# Tuning a helical minibinder against antitermination protein Q

The target was phage antitermination protein Q from Moraxella, possibly a single domain of it. Its mostly helical binding site combined hydrophobic side chains with polar and charged neighbours.

Target sequence: MKNLIKEWGIWSRHAGYIRQIETPILWLMRKNGAISYGNHNEPNITDDEALAVDKAVCELKQEFLVLYNVLFLYHVYGWSYRQISRRYLTPLEYPQQVGMADNDSRKRFVHPQIIKRMLEQAERIVYKNMEKIP

Starting binder, 84 residues: MSERERLRARAKELLNKAVIKKGKLLAQLDSAQDRRRFFGDESADDDIRILRRRIEQIENAIEEAQAADDEEAIRLLEEYFRRQ

A model of the two together, with the target as the first chain:
Amino acid sequence: MKNLIKEWGIWSRHAGYIRQIETPILWLMRKNGAISYGNHNEPNITDDEALAVDKAVCELKQEFLVLYNVLFLYHVYGWSYRQISRRYLTPLEYPQQVGMADNDSRKRFVHPQIIKRMLEQAERIVYKNMEKIP
Amino acid sequence: MSERERLRARAKELLNKAVIKKGKLLAQLDSAQDRRRFFGDESADDDIRILRRRIEQIENAIEEAQAADDEEAIRLLEEYFRRQ
């Protein structure tokens, strides 16, 4: 079964990457065979399917920005639960710790399992939003 | 910034805080369930019961706040967090 949100994430990276790879350096890499054409790095989702997921994700953004950010960081940026925890949610939850030394024993962190559960909430909402087509 | 925009920003802030809290409770429930199933810790049964009640409470608060206008959502969520 196709994982539509994962494929939407690949689709989103591919669309952004294509715009950025119109630079002369990436063009030259393609010409010399460093980047192959075809199904290489292609998402396994049609544009119509991806746009439907994208619309549902935009609705999530309007409802719960923090859940949208977790979803986007995970599926589009490819961050791990630990990376999202340390780079995004921990500074958001403990802003008073910004600037503290990394090895300070008083530092608190959001547990990565919390990120996993927030991602699952975000994914459930996206699928629910996709089911609401009038 | 208009008063309408200020109220909307505050309501969104509280909703985001609530979904983070729900994520924390779900992770705590995971830990309690693991203690019960894999380590036979019977004291986890009380924790599971309490955590499920707290998850239901925050789910209800989020649902009510989503159905309300911004002023009412702020009132509901501020009261929820005050009682925590």

Binder helix 1 ran from target F64, V66 and L67, past L89 and E93, to the target helix spanning Q113 to Q121. Binder helix 2 also reached F64, a loop residue. All structures and binding effects described here were predicted by computer, and none was measured at the bench.

## Helix 1 and the patch around target F64

Round 1 swapped V19A and Q33E into the binder, and computed binding went up. Alanine kept valine's contacts with target F64 and L67, while position 33 had no stable partner before or after. Binder N16 gained packing against target F64, and binder Q66 against target E63. The smaller side chain may have let the helices settle closer, though neither swap was tested alone. Both were carried forward in the current lead.

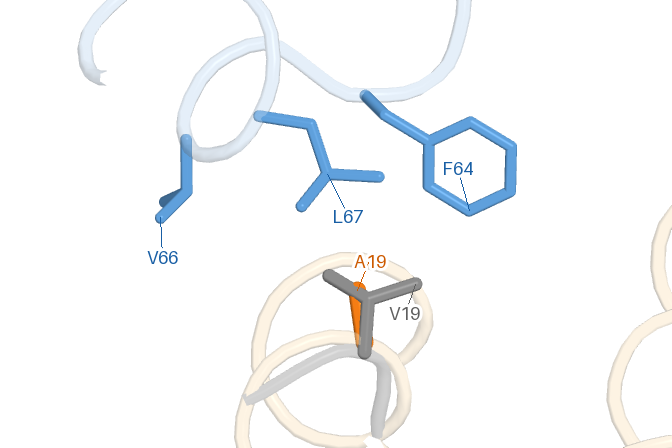
V19A beside target F64, V66 and L67, with the old side chain gray, the new one orange and target residues blue. Dashes in these pictures mark polar contacts in a single prediction; the text goes by what most predictions agree on, which may be fewer bonds.

Round 2 tried K21M and R54K, which left predicted affinity about the same. Neither position, on helix 1 and helix 2 respectively, engaged the target steadily in either form. The lead was kept.

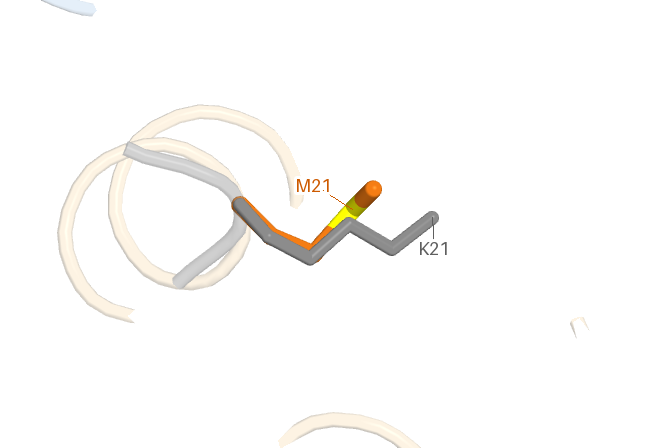
K21M, with no target residue near enough to draw.

In round 3, L15I and N16E sent computed binding sharply down. L15 had rested on target F64, while N16 had packed against F64 and V66 and hydrogen-bonded to the target backbone at L65 and V66. The variant could not be placed reliably. Unlike asparagine, a charged glutamate side chain cannot donate a hydrogen bond, which may have contributed.

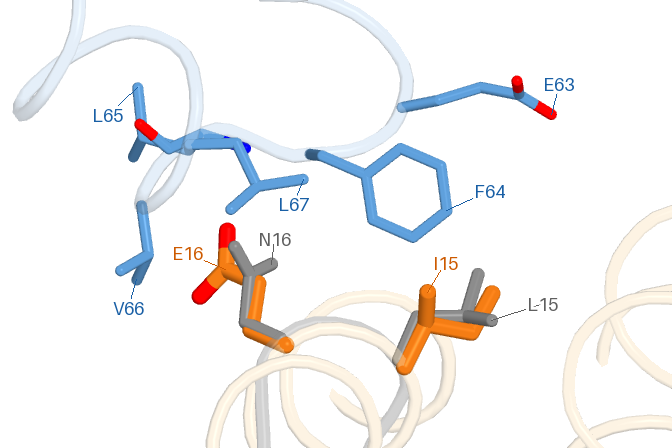
N16E and L15I overlaid on the lead's pose, near target F64, L65 and V66.

## The middle of helix 1 and its neighbours

Round 4, with G23Q and L26Y, underperformed badly in silico. G23 had grazed target I114, R117, M118 and Q121, and L26 had lain against R117. No dependable complex emerged. The helices probably approached too closely at position 23 to admit glutamine.

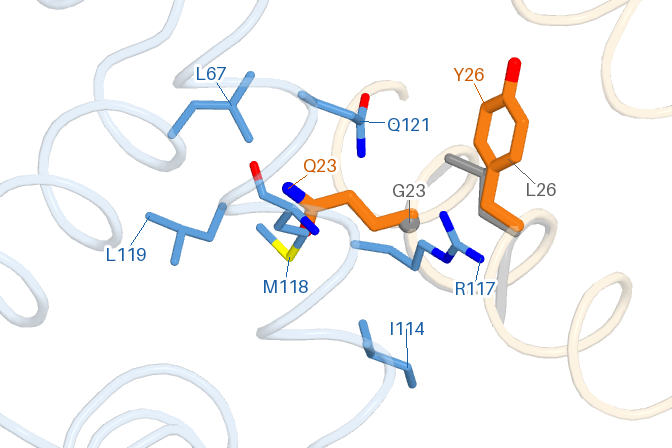
G23Q and L26Y overlaid on the lead's pose, near target I114, R117, M118 and Q121.

Round 5 paired I20F with L26N, and predicted affinity was far lower. I20 had nestled against target V66, L89 and E93, where a rigid ring may not have fitted. Asparagine also offered less nonpolar surface than leucine for target R117. With the variant's placement uncertain, both explanations stayed tentative.

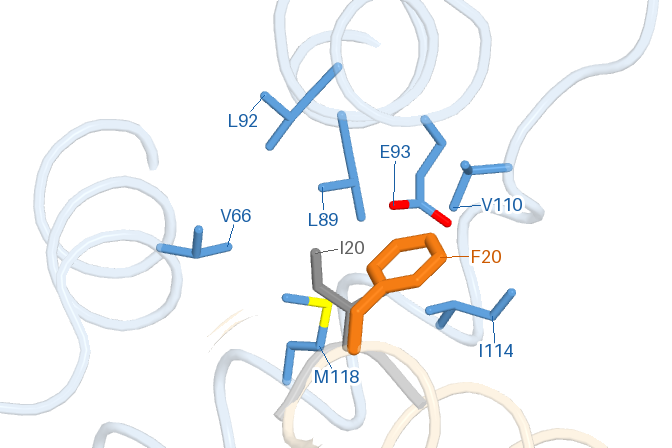
I20F overlaid on the lead's pose, near target V66, L89 and E93.

With K12Y and A19Y in round 6, computed binding fell steeply. K12 had hydrogen-bonded to the backbone of target Q62, and A19 had sat against target F64 and L67. The new contacts could not be trusted, but tyrosine plausibly overfilled a space that had held alanine or valine.

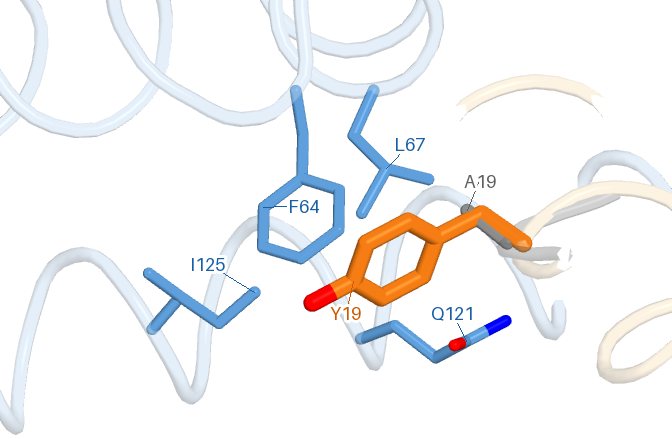
A19Y overlaid on the lead's pose, near target F64, L67 and Q121.

Round 7 combined A27I and I62F and underperformed the current lead by a wide margin in silico. A27 had fitted against target Q113 and I114, while binder I62, on helix 2, had only brushed target F64. Both swaps added bulk, so crowding could explain why no convincing arrangement was found.

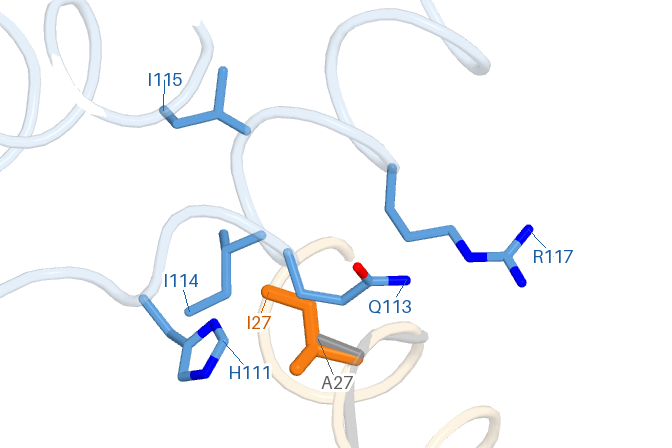
A27I overlaid on the lead's pose, near target Q113 and I114.

In round 8, A19P and K24H left computed binding roughly level. Proline retained the packing on target F64 and L67, and its backbone hydrogen-bonded to target Q121. Histidine still touched target I114 but replaced lysine's salt bridge to target E93 with a hydrogen bond and packing. Binder K12 lost its bond to target Q62, and binder Q66 let go of target E63. Gains and losses may have cancelled, and neither swap was kept.

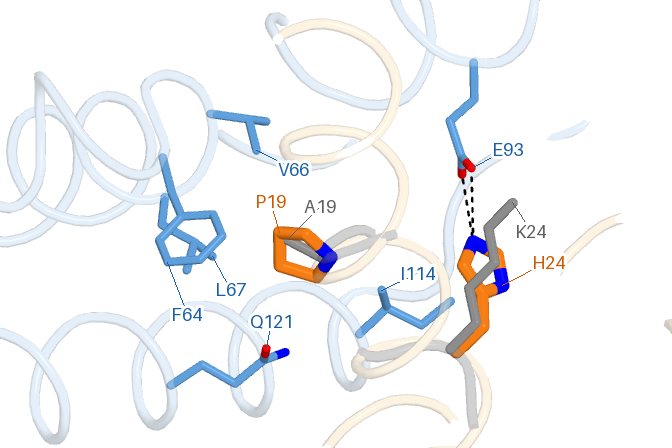
A19P and K24H with target F64, L67, E93, I114 and Q121.

Round 9 brought N16F and L26Y, and predicted affinity was much lower. Phenylalanine had no polar group to reproduce N16's bonds to the backbone of target L65 and V66, a likely cost. However, the binding mode was unresolved, and tyrosine opposite target R117 could also have been responsible.

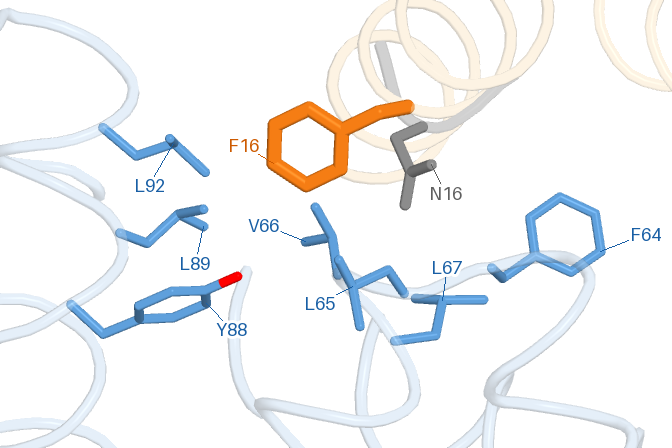
N16F overlaid on the lead's pose, near target F64, L65 and V66.

Round 10, with L26Q and F38E, outperformed the current lead in silico. Glutamine lay against target R117 as leucine had, and position 38, farther along helix 1, made no lasting contact in either form. The contacts did not explain the gain, although polar side chains may have suited these surroundings better. This variant became the current lead.

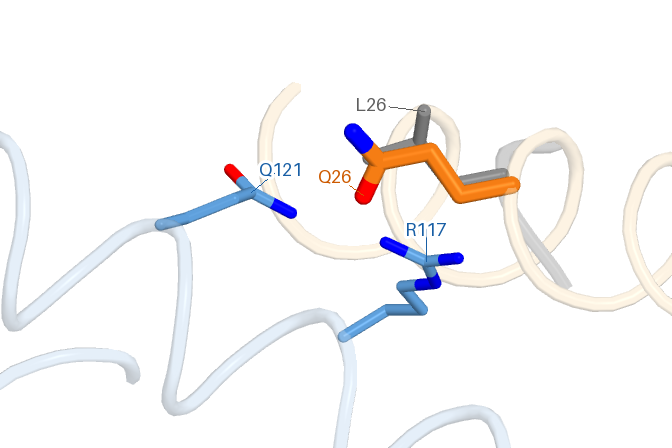
L26Q beside target R117 and Q121.

## Along the contact face of helix 1

Round 11 tested L15M and A19G, and computed binding went far down. In the lead, both positions had touched target F64, with A19 also meeting target L67 and bonding through its backbone to target Q121. The variant had no reliable placement. Glycine removed the packing methyl group and may have loosened the helix, while methionine may have covered F64 less snugly.

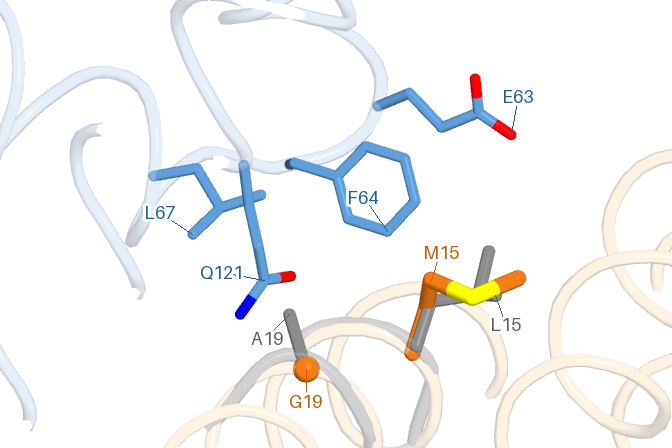
A19G and L15M overlaid on the lead's pose, near target F64, L67 and Q121.

After A19S and D30L in round 12, predicted affinity was far lower. Serine kept the contacts with target L67 and Q121, but both it and binder N16 lost their packing on target F64. Leucine merely leaned on target Q113, giving up aspartate's hydrogen bond there and its salt bridge to target R117. A hydroxyl in a hydrophobic patch and a lost charge pair were both plausible causes.

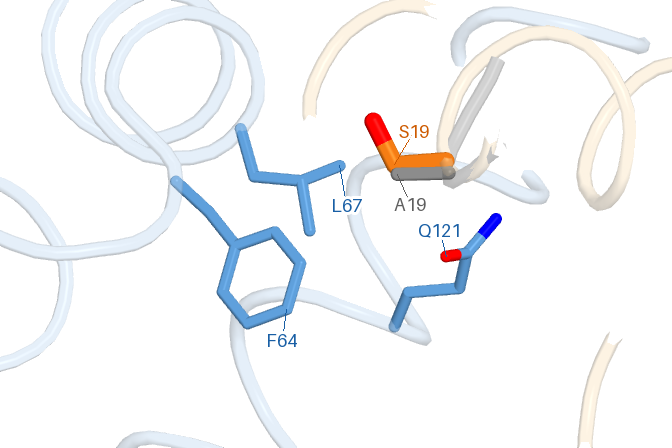
A19S beside target F64, L67 and Q121.

Round 13 introduced G23L and A27Q, which underperformed heavily in silico. G23 had skimmed the target helix from I114 to Q121, and A27 had met it at Q113 and I114. No credible complex was predicted, perhaps because the longer side chains held the helices apart.

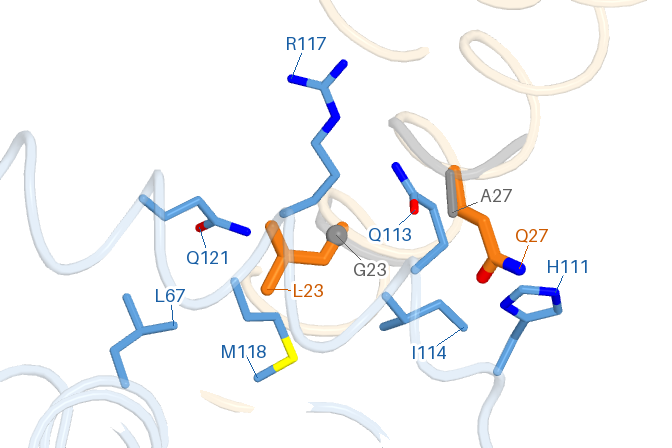
A27Q and G23L overlaid on the lead's pose, near target Q113, I114, R117 and M118.

In round 14, N16L and G23D drove computed binding sharply down. Leucine, although close to asparagine in size, could not supply its hydrogen bonds to the backbone of target L65 and V66. Aspartate may have forced a charge into the tight space by target M118. The modelled geometry was too uncertain to confirm either idea.

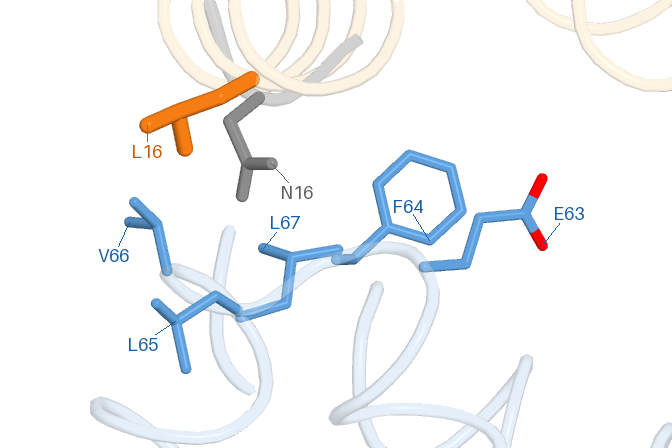
N16L overlaid on the lead's pose, near target F64, L65 and V66.

Round 15, with A19V and G23A, roughly matched the current lead in silico and was not adopted. Valine preserved the contacts with target F64, L67 and Q121, and A23 packed against target R117 and M118, suggesting room for a methyl group. Binder N16 lost its packing on target F64, and binder Q66 lost its hold on target E63. This reversed the gains of round 1, consistent with A19 favoring those contacts.

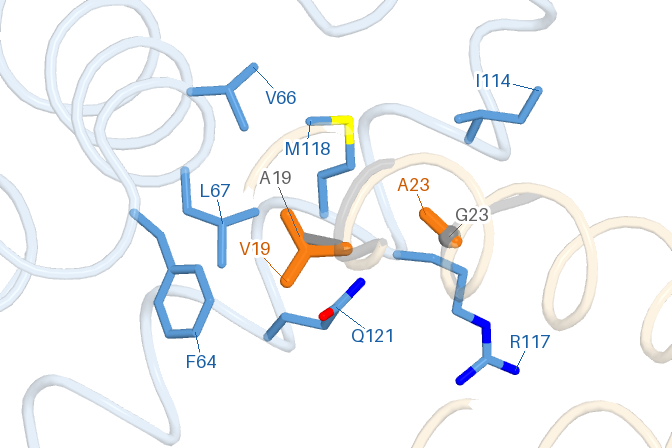
A19V and G23A with target F64, L67, R117, M118 and Q121.

## Helix 2 and the rim of the site

Round 16 combined L15I and Q66K, and predicted affinity was much lower. Binder Q66, on helix 2, had hydrogen-bonded to target E63 and packed against E63 and F64. Lysine might have paired with that glutamate, but no trustworthy arrangement showed this. L15I, shared with round 3, may have fitted target F64 poorly because it branches nearer the backbone, though it was never isolated.

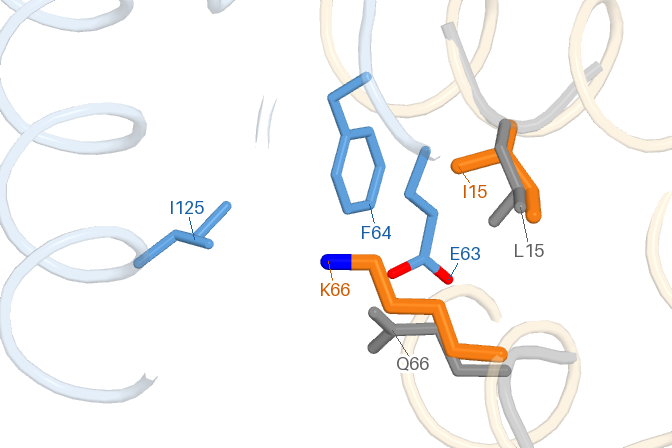
Q66K and L15I overlaid on the lead's pose, near target E63 and F64.

With K17R and Q26G in round 17, computed binding held about steady. Position 17 had no persistent target partner either way. Glycine exchanged glutamine's packing on target R117 for a backbone hydrogen bond, suggesting that a side chain was dispensable there. The lead stayed as it was.

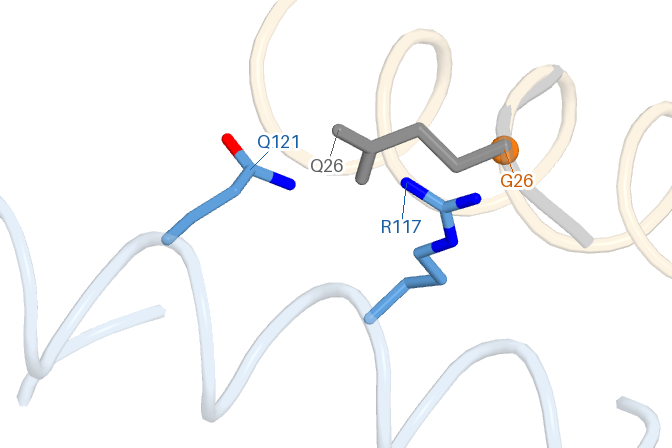
Q26G beside target R117 and Q121.

Round 18 tried K22L and D34Y, and predicted affinity was essentially unchanged. Leucine rested on target Q121 as lysine had, so that contact apparently needed no charge. Position 34 remained without a steady contact. Binder N16 gained a hydrogen bond to the backbone of target E63, but the swaps were not kept.

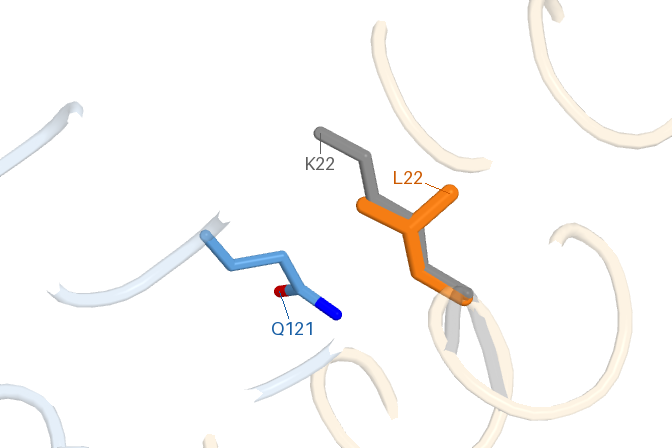
K22L beside target Q121.

## The whole interface

The best design overall came from round 10. It carried V19A, L26Q, Q33E and F38E and outperformed the starting binder in silico, with a confidently modelled interface.

Final binder: MSERERLRARAKELLNKAAIKKGKLQAQLDSAEDRRREFGDESADDDIRILRRRIEQIENAIEEAQAADDEEAIRLLEEYFRRQ

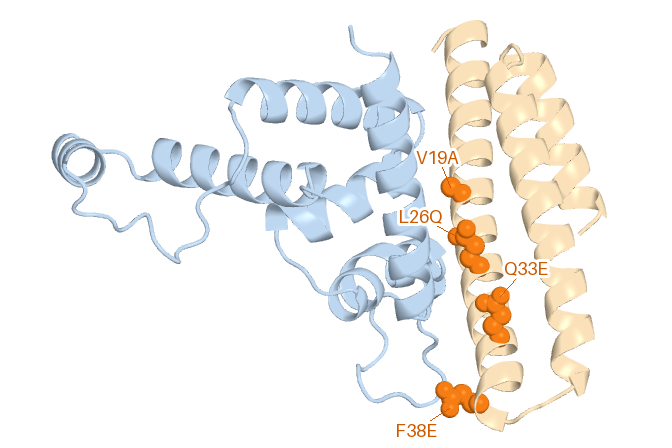
The final complex, with the target pale blue, the binder pale orange and side chains changed from the start as orange spheres.

Because swaps always came in pairs, preferences at single positions remained inferences. Around target F64, V66 and L67, the predictions favored a binder with leucine at 15, asparagine at 16 to bond to the target backbone, and isoleucine at 20, supported by glutamine at 66 against target E63 and F64. Binder position 19 suited a compact nonpolar residue: alanine was retained, valine and proline were tolerated, and glycine, serine and tyrosine appeared only in variants with much lower predicted affinity.

Against the target helix from Q113 to Q121, the predictions favored glycine or alanine at binder position 23, alanine at 27, and aspartate at 30 to pair with target R117. Lysine or histidine at 24 served as a polar partner for target E93. Binder positions 22 and 26 were more forgiving, with 26 accepting leucine, glutamine or glycine. The changes to avoid, as modelled, were large side chains at 19, 23 or 27, a ring at 20, replacement of L15, and loss of the polar groups of N16 or D30.